Scientist: The target is the protein component of bacterial ribonuclease P: MAVKENLPKYERICKENDIQLLFDKGEGFSVYPFRVVFLFRRDESRPVTCRLLVSVSKKRFHHAIKRNRVKRLIRESWRKNKAPLYEICQKDNISVDVALVYTATVIHSYEELFKKTQKVVHDLAKKYGSSHETHSKTAR

The starting nanobody, numbered sequentially along its chain, is: QVQLVESGGGLVQPRGSLRLSCAASGFTLKNLDVSWYRQAPGKEREMVSTITPFDNKTNYSDSVKGRFTISRDNAKNTVYLHMNSLKPEDTAVYYCNADYGLSEPWGQGTQVTVSS

Colleague: Every structure and binding outcome here is a computed prediction rather than a measurement.

Scientist: Which way does Tyr100→Val, in the binder's CDR3, shift affinity?

Colleague: Downward, by prediction. Tyrosine rests against Gln20 on a target helix, whereas valine only grazes the target's Ile19. The short side chain probably cannot span the gap. The starting design remains our template.

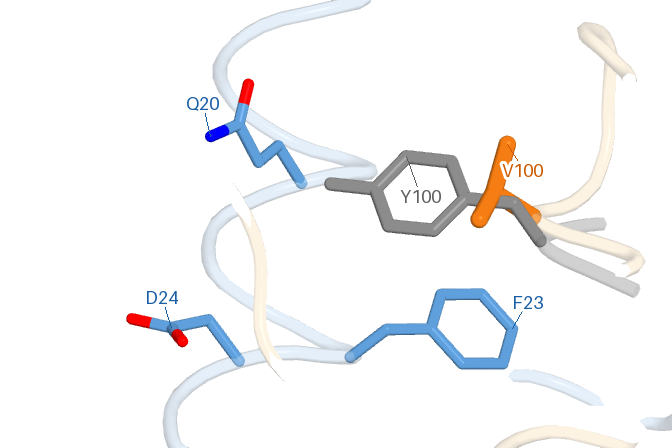
Tyr100→Val near target Gln20, Phe23 and Asp24, with the old side chain gray, the new one orange and target residues blue. The close-ups each come from a single predicted structure, whose polar contacts are dashed; a bond that most other predictions lack is treated as absent in the text.

Scientist: True or false: a mutant with Thr28→Met and Asp33→Phe in CDR1, plus Tyr100→Ile, binds less tightly than the template.

Colleague: True, predicted binding is far weaker. In the template, Thr28 contacts the target's Asp24, and Asp33 forms salt bridges with its Arg35 and Arg60. Phenylalanine cannot pair with those charges, and isoleucine lacks tyrosine's reach. But the mutant has no reliable pose, so its contacts are unknown and no single mutation can be blamed.

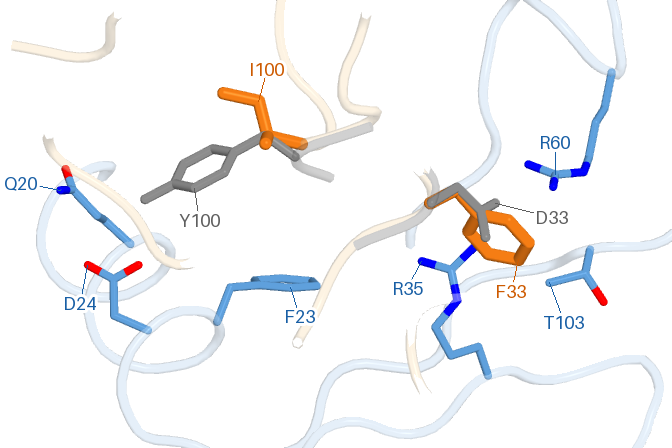
Asp33→Phe and Tyr100→Ile laid onto the template's pose, near target Gln20, Phe23, Asp24, Arg35 and Arg60.

Scientist: Good or bad for binding: Asn31→His in CDR1?

Colleague: Very bad, the prediction says. Asparagine hydrogen-bonds to the target backbone at Phe23 and Gly26 and touches Val37. Histidine keeps the Gly26 bond and lies against Phe23, Glu27 and Val37, but loses the Phe23 bond. The small amide seems to fit those backbone groups in a way the ring cannot.

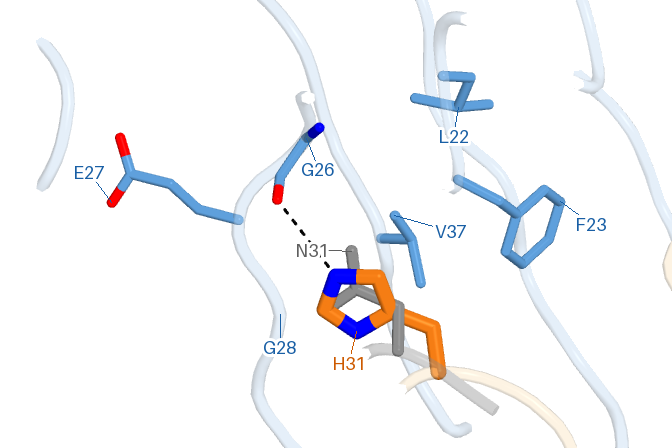
Asn31→His among target Phe23, Gly26, Glu27 and Val37.

Scientist: Can you tell me how binding shifts, if at all, with Thr28→Tyr?

Colleague: It is expected to stay about the same. Both residues lean on the target's Asp24 and make a backbone hydrogen bond to it. The ring finds no new partner, and we keep threonine.

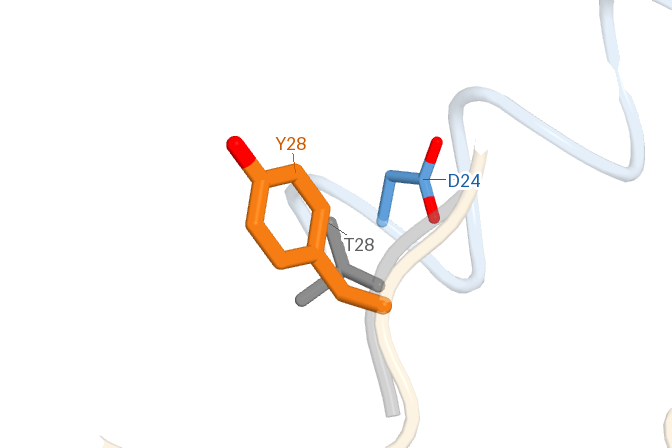
Thr28→Tyr beside target Asp24.

Scientist: Thr28→Arg with Asn97→Tyr in CDR3: keep or toss?

Colleague: Keep; modelled binding improves, and this becomes the template. Asn97 has no stable contact, while tyrosine lies against Lys59 in a target loop, and aromatic rings suit lysine's long chain. Arg28 still rests on the target's Asp24, but its backbone now bonds to that of Phe23.

The pose also moves. The binder's Val2 and Phe27 meet target Gln20 and Phe23, respectively. Its Asn31 trades target Phe23 and Val37 for a bond to Gly28, and its Phe54 leaves Arg35. The credit cannot be split between the mutations.

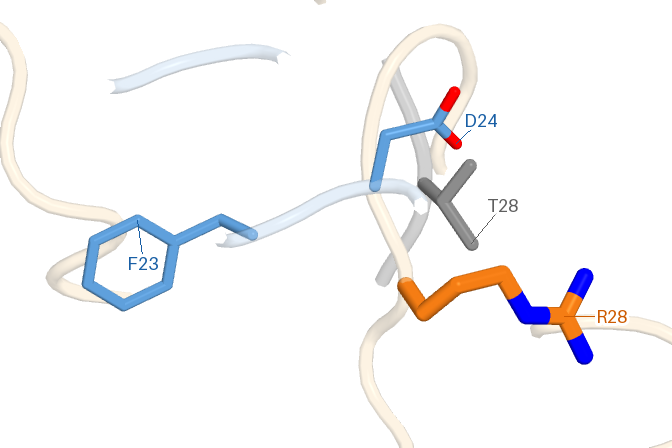
Thr28→Arg beside target Phe23 and Asp24.

Scientist: Would a Gly101→Val mutant, changed in CDR3, outcompete the template?

Colleague: Plausibly yes; it is predicted to bind better and is carried forward. Glycine only brushes the target's Ile19 and Phe23, while valine settles against Phe23, a hydrophobic pairing that may explain the gain. The binder's Gly26, Arg28 and Lys30 also gain hydrogen bonds to target Gln20, Asp24 and Gly26, respectively. The recent Val2 and Phe27 contacts go, as does Arg28's bond to Phe23.

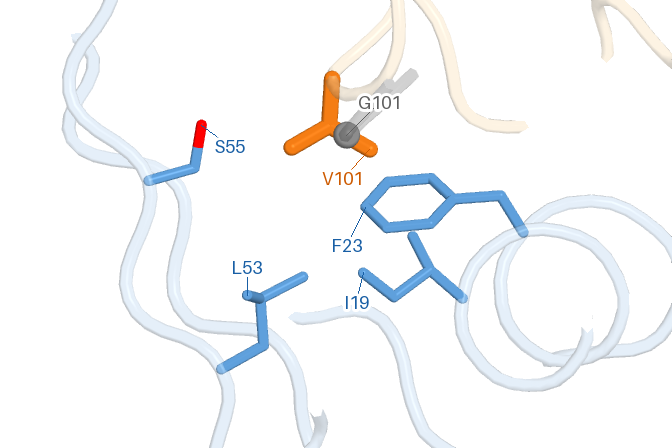
Gly101→Val near target Ile19, Phe23, Leu53 and Ser55.

Scientist: Predict the direction for Phe27→Tyr in CDR1.

Colleague: Downward; affinity likely drops, so phenylalanine stays. Either ring only skims the target's Gln20 and Asp24, and the contacts don't explain the loss.

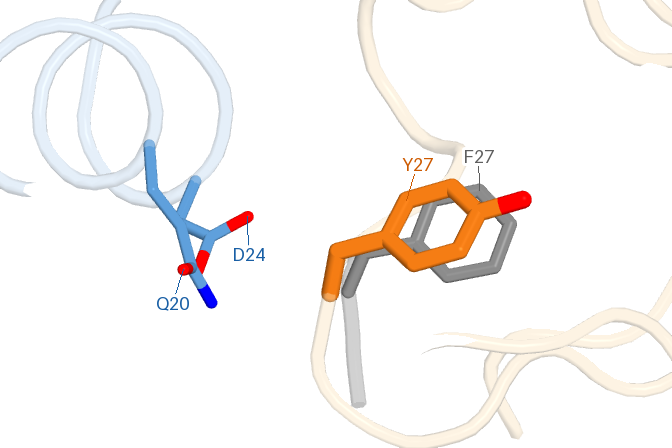
Phe27→Tyr near target Gln20 and Asp24.

Scientist: True or false: combining Arg28→Lys, Asn31→Glu and Tyr97→Trp weakens binding.

Colleague: True, and the predicted loss is large, so none is kept. Lys28 swaps a backbone hydrogen bond to the target's Asp24 for a salt bridge, and Trp97 rests on Lys59 as tyrosine does. Glu31 gains a backbone hydrogen bond to target Arg35 but loses asparagine's bonds to Phe23 and Gly26. Despite new contacts elsewhere, the binder's Gly26 and Leu102 also let go of target Gln20. Given the histidine result, I suspect position 31, though this mutant doesn't isolate it.

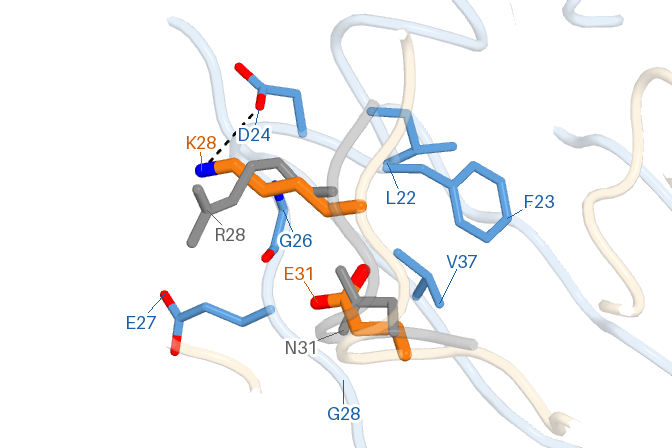
Asn31→Glu and Arg28→Lys near target Phe23, Asp24, Gly26 and Val37.

Scientist: Good or bad: Asp55→Glu in CDR2, with Asp99→His and Val101→Gly in CDR3?

Colleague: Good, by prediction, and all three enter the template. Asp55 has no lasting partner, but the longer glutamate hydrogen-bonds to Ser30 on a target strand. His99 gives up aspartate's salt bridge with target Arg60 to hydrogen-bond with Ser55 and lie along Ser55, Val56 and Ser57. The restored Gly101 trades valine's Phe23 contact for a backbone hydrogen bond to that same Ser55.

The binder's Tyr37, Thr52 and Tyr100 also pick up target Lys59, Arg35 and Gln20, respectively, while Leu102 leaves Glu16 and Gln20. The best residue at 101 may depend on its neighbours, but only the combination is shown to help.

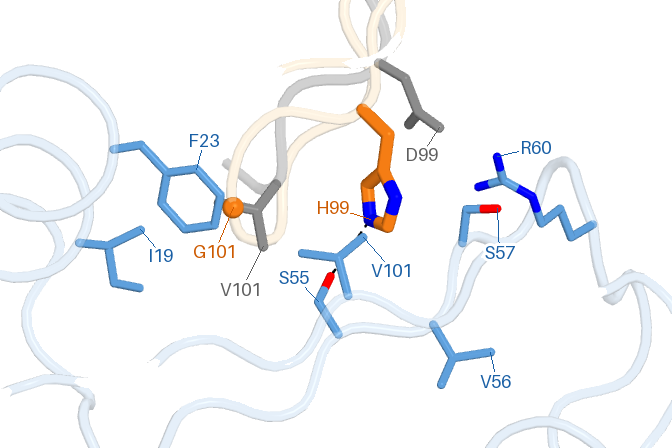
Asp99→His and Val101→Gly near target Phe23, Ser55, Val56, Ser57 and Arg60.

Scientist: How does binding shift, if at all, with Phe27→Asp, His99→Tyr and Leu102→Thr?

Colleague: Sharply downward in the prediction, so the template stands. Asp27 gains a backbone hydrogen bond to the target's Asp24, though it brings like charges close. Tyr99 keeps histidine's contacts and adds a bond to the target's Val56 backbone. In CDR3, Leu102 sits against target Ile19 and Leu53, whereas the smaller, polar threonine hardly reaches Glu16 and Ile19. Losing that hydrophobic patch, along with hydrogen bonds from the binder's Gly26 and Lys30, may outweigh the gains.

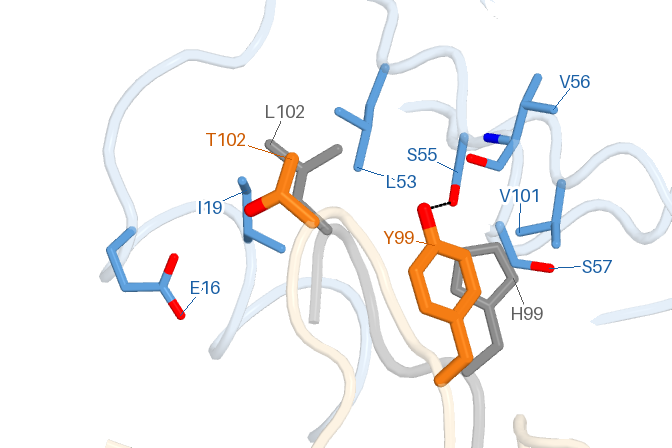
His99→Tyr and Leu102→Thr near target Ile19, Leu53, Ser55, Val56 and Ser57.

Scientist: Keep or toss Tyr100→Trp?

Colleague: Toss; computed binding is much worse. In this template, Tyr100 lies against the target's Gln20 and Phe23 and hydrogen-bonds to Asp24. Tryptophan keeps the packing but loses the bond, which suggests that an aromatic ring is not enough without tyrosine's hydroxyl.

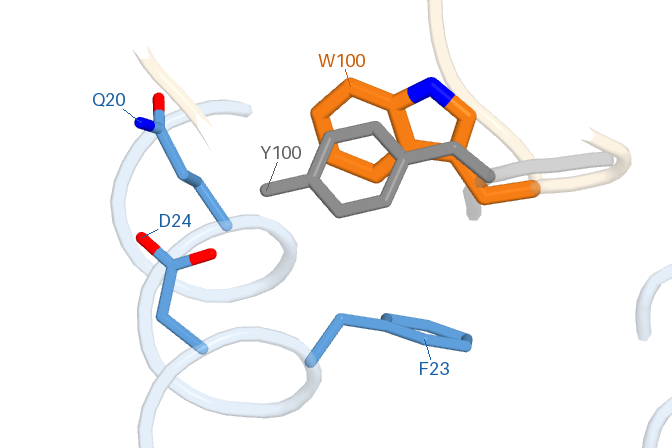
Tyr100→Trp against target Gln20, Phe23 and Asp24.

Scientist: Would Tyr100→Leu with Gly101→Asp outcompete the template?

Colleague: No, it is expected to lose by a wide margin. Of tyrosine's target partners, leucine keeps only Phe23. Asp101 loses glycine's backbone bond to target Ser55 and only flanks Ser55, Val56 and Lys71. The binder's His99 gains Lys59 but also comes off Ser55, and Lys30 loses its bond to target Gly26. Either mutation could be responsible.

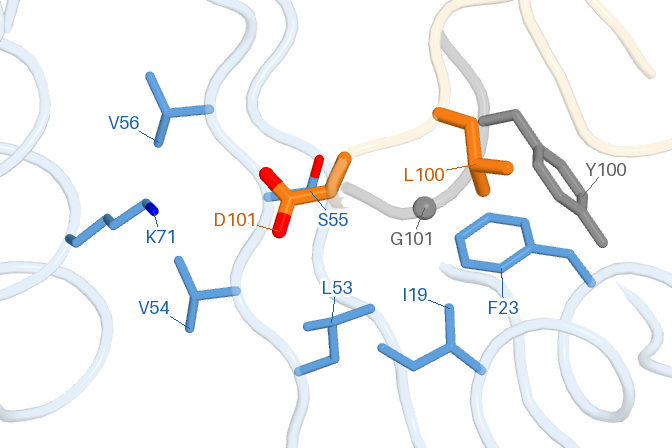
Gly101→Asp and Tyr100→Leu near target Phe23, Ser55, Val56 and Lys71.

Scientist: In which direction does Asp33→Glu move affinity?

Colleague: Neither; it is likely about unchanged, and aspartate stays. Aspartate pairs with the target's Arg35 and Arg60, glutamate with Arg60 alone, and the binder's Thr52 slips off Arg35. Keeping a negative charge near the arginines may matter more than making both bridges.

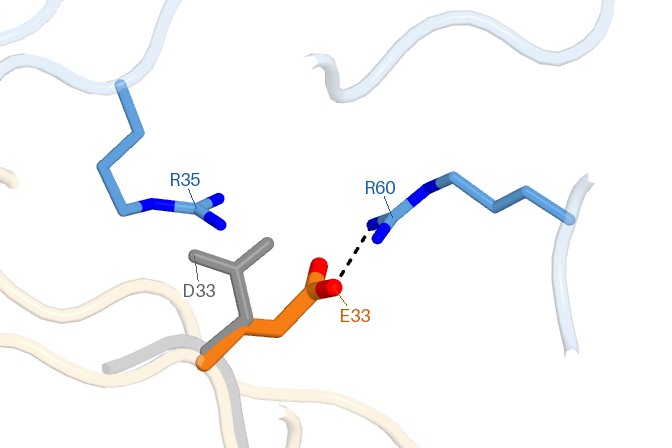
Asp33→Glu beside target Arg35 and Arg60.

Scientist: True or false: Tyr100→Leu alone binds less tightly than the template.

Colleague: True, far less tightly in the prediction, so we drop it. Leucine loses the target's Gln20 and Asp24 and scarcely meets Phe23. The binder's His99 also stops resting on target Ser55 and Val56, and Thr52 leaves Arg35, so tyrosine may help seat other residues. Leucine alone thus suffices for a large loss, leaving the earlier Asp101's effect unresolved.

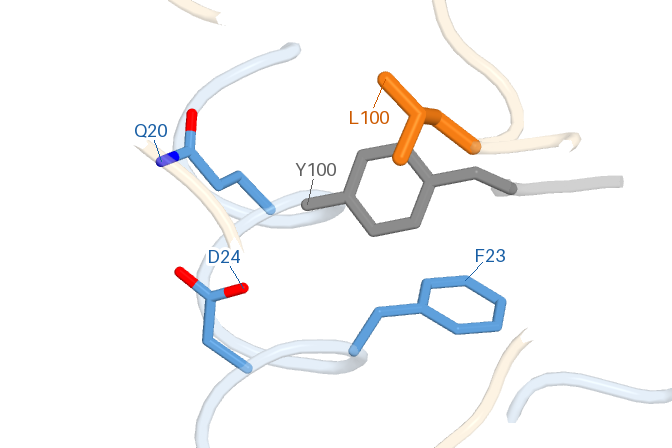
Tyr100→Leu near target Gln20, Phe23 and Asp24.

Scientist: Good or bad: Phe54→Tyr in CDR2, with Tyr97→Asp and Leu102→Tyr?

Colleague: Predicted to be very bad, and none is carried forward. Tyr54 keeps phenylalanine's contacts with target Gly28 and Phe29 and adds Arg35. Asp97 stays on target Lys59 and adds a salt bridge. Tyr102 retains Ile19 and Leu53 and bonds to the target's Ile13 backbone. Yet the binder's Gly26 and Tyr100 lose target Gln20, and Arg28 loses its bond to Asp24. The local gains may come at the cost of the hold on the helix, though the culprit is unclear.

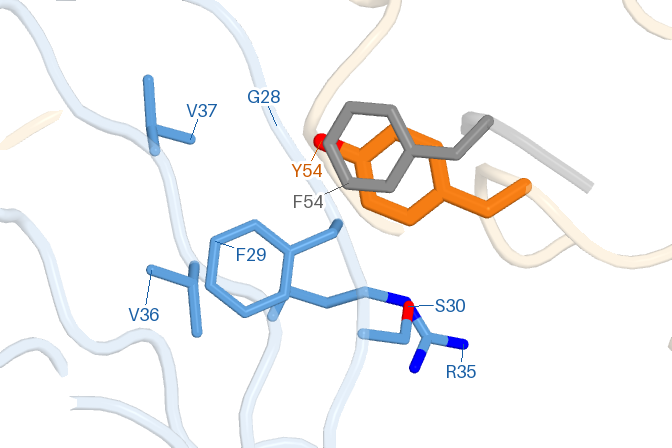
Phe54→Tyr near target Gly28, Phe29 and Arg35.

Scientist: Which design comes out best overall?

Colleague: The one carrying Thr28→Arg, Asp55→Glu, Asn97→Tyr and Asp99→His, with glycine back at 101. It is predicted to bind far better than the start, with a confidently modelled interface: QVQLVESGGGLVQPRGSLRLSCAASGFRLKNLDVSWYRQAPGKEREMVSTITPFENKTNYSDSVKGRFTISRDNAKNTVYLHMNSLKPEDTAVYYCYAHYGLSEPWGQGTQVTVSS

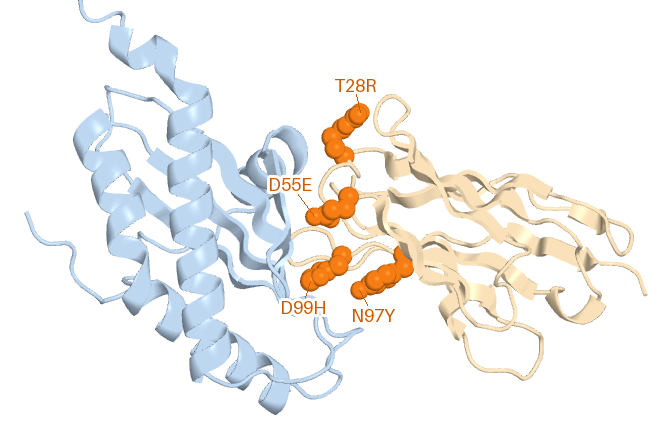
The final complex, with the target pale blue, the binder pale orange and side chains that differ from the start as orange spheres.

Scientist: So what does this target want from a binder?

Colleague: The predictions favor a firm hold on its helix from Ile19 to Asp24. That means the binder's Tyr100, offering both ring and hydroxyl, and Asn31, whose small amide bonds to the target backbone. Hydrophobic Leu102 covers target Ile19 and Leu53, and position 28, which tolerates several side chains, contacts Asp24.

Along the target's strands and basic loop, they favor an acid at binder position 33 facing the arginines, Phe54 against Gly28 and Phe29, and Tyr97 on Lys59. As a set, they also favor Glu55 reaching target Ser30, with His99 and Gly101 bonding to target Ser55.

They disfavor replacing the binder's Tyr100 or Asn31, adding a hydroxyl to its Phe27, and gaining salt bridges or hydrogen bonds while loosening the hold on the helix.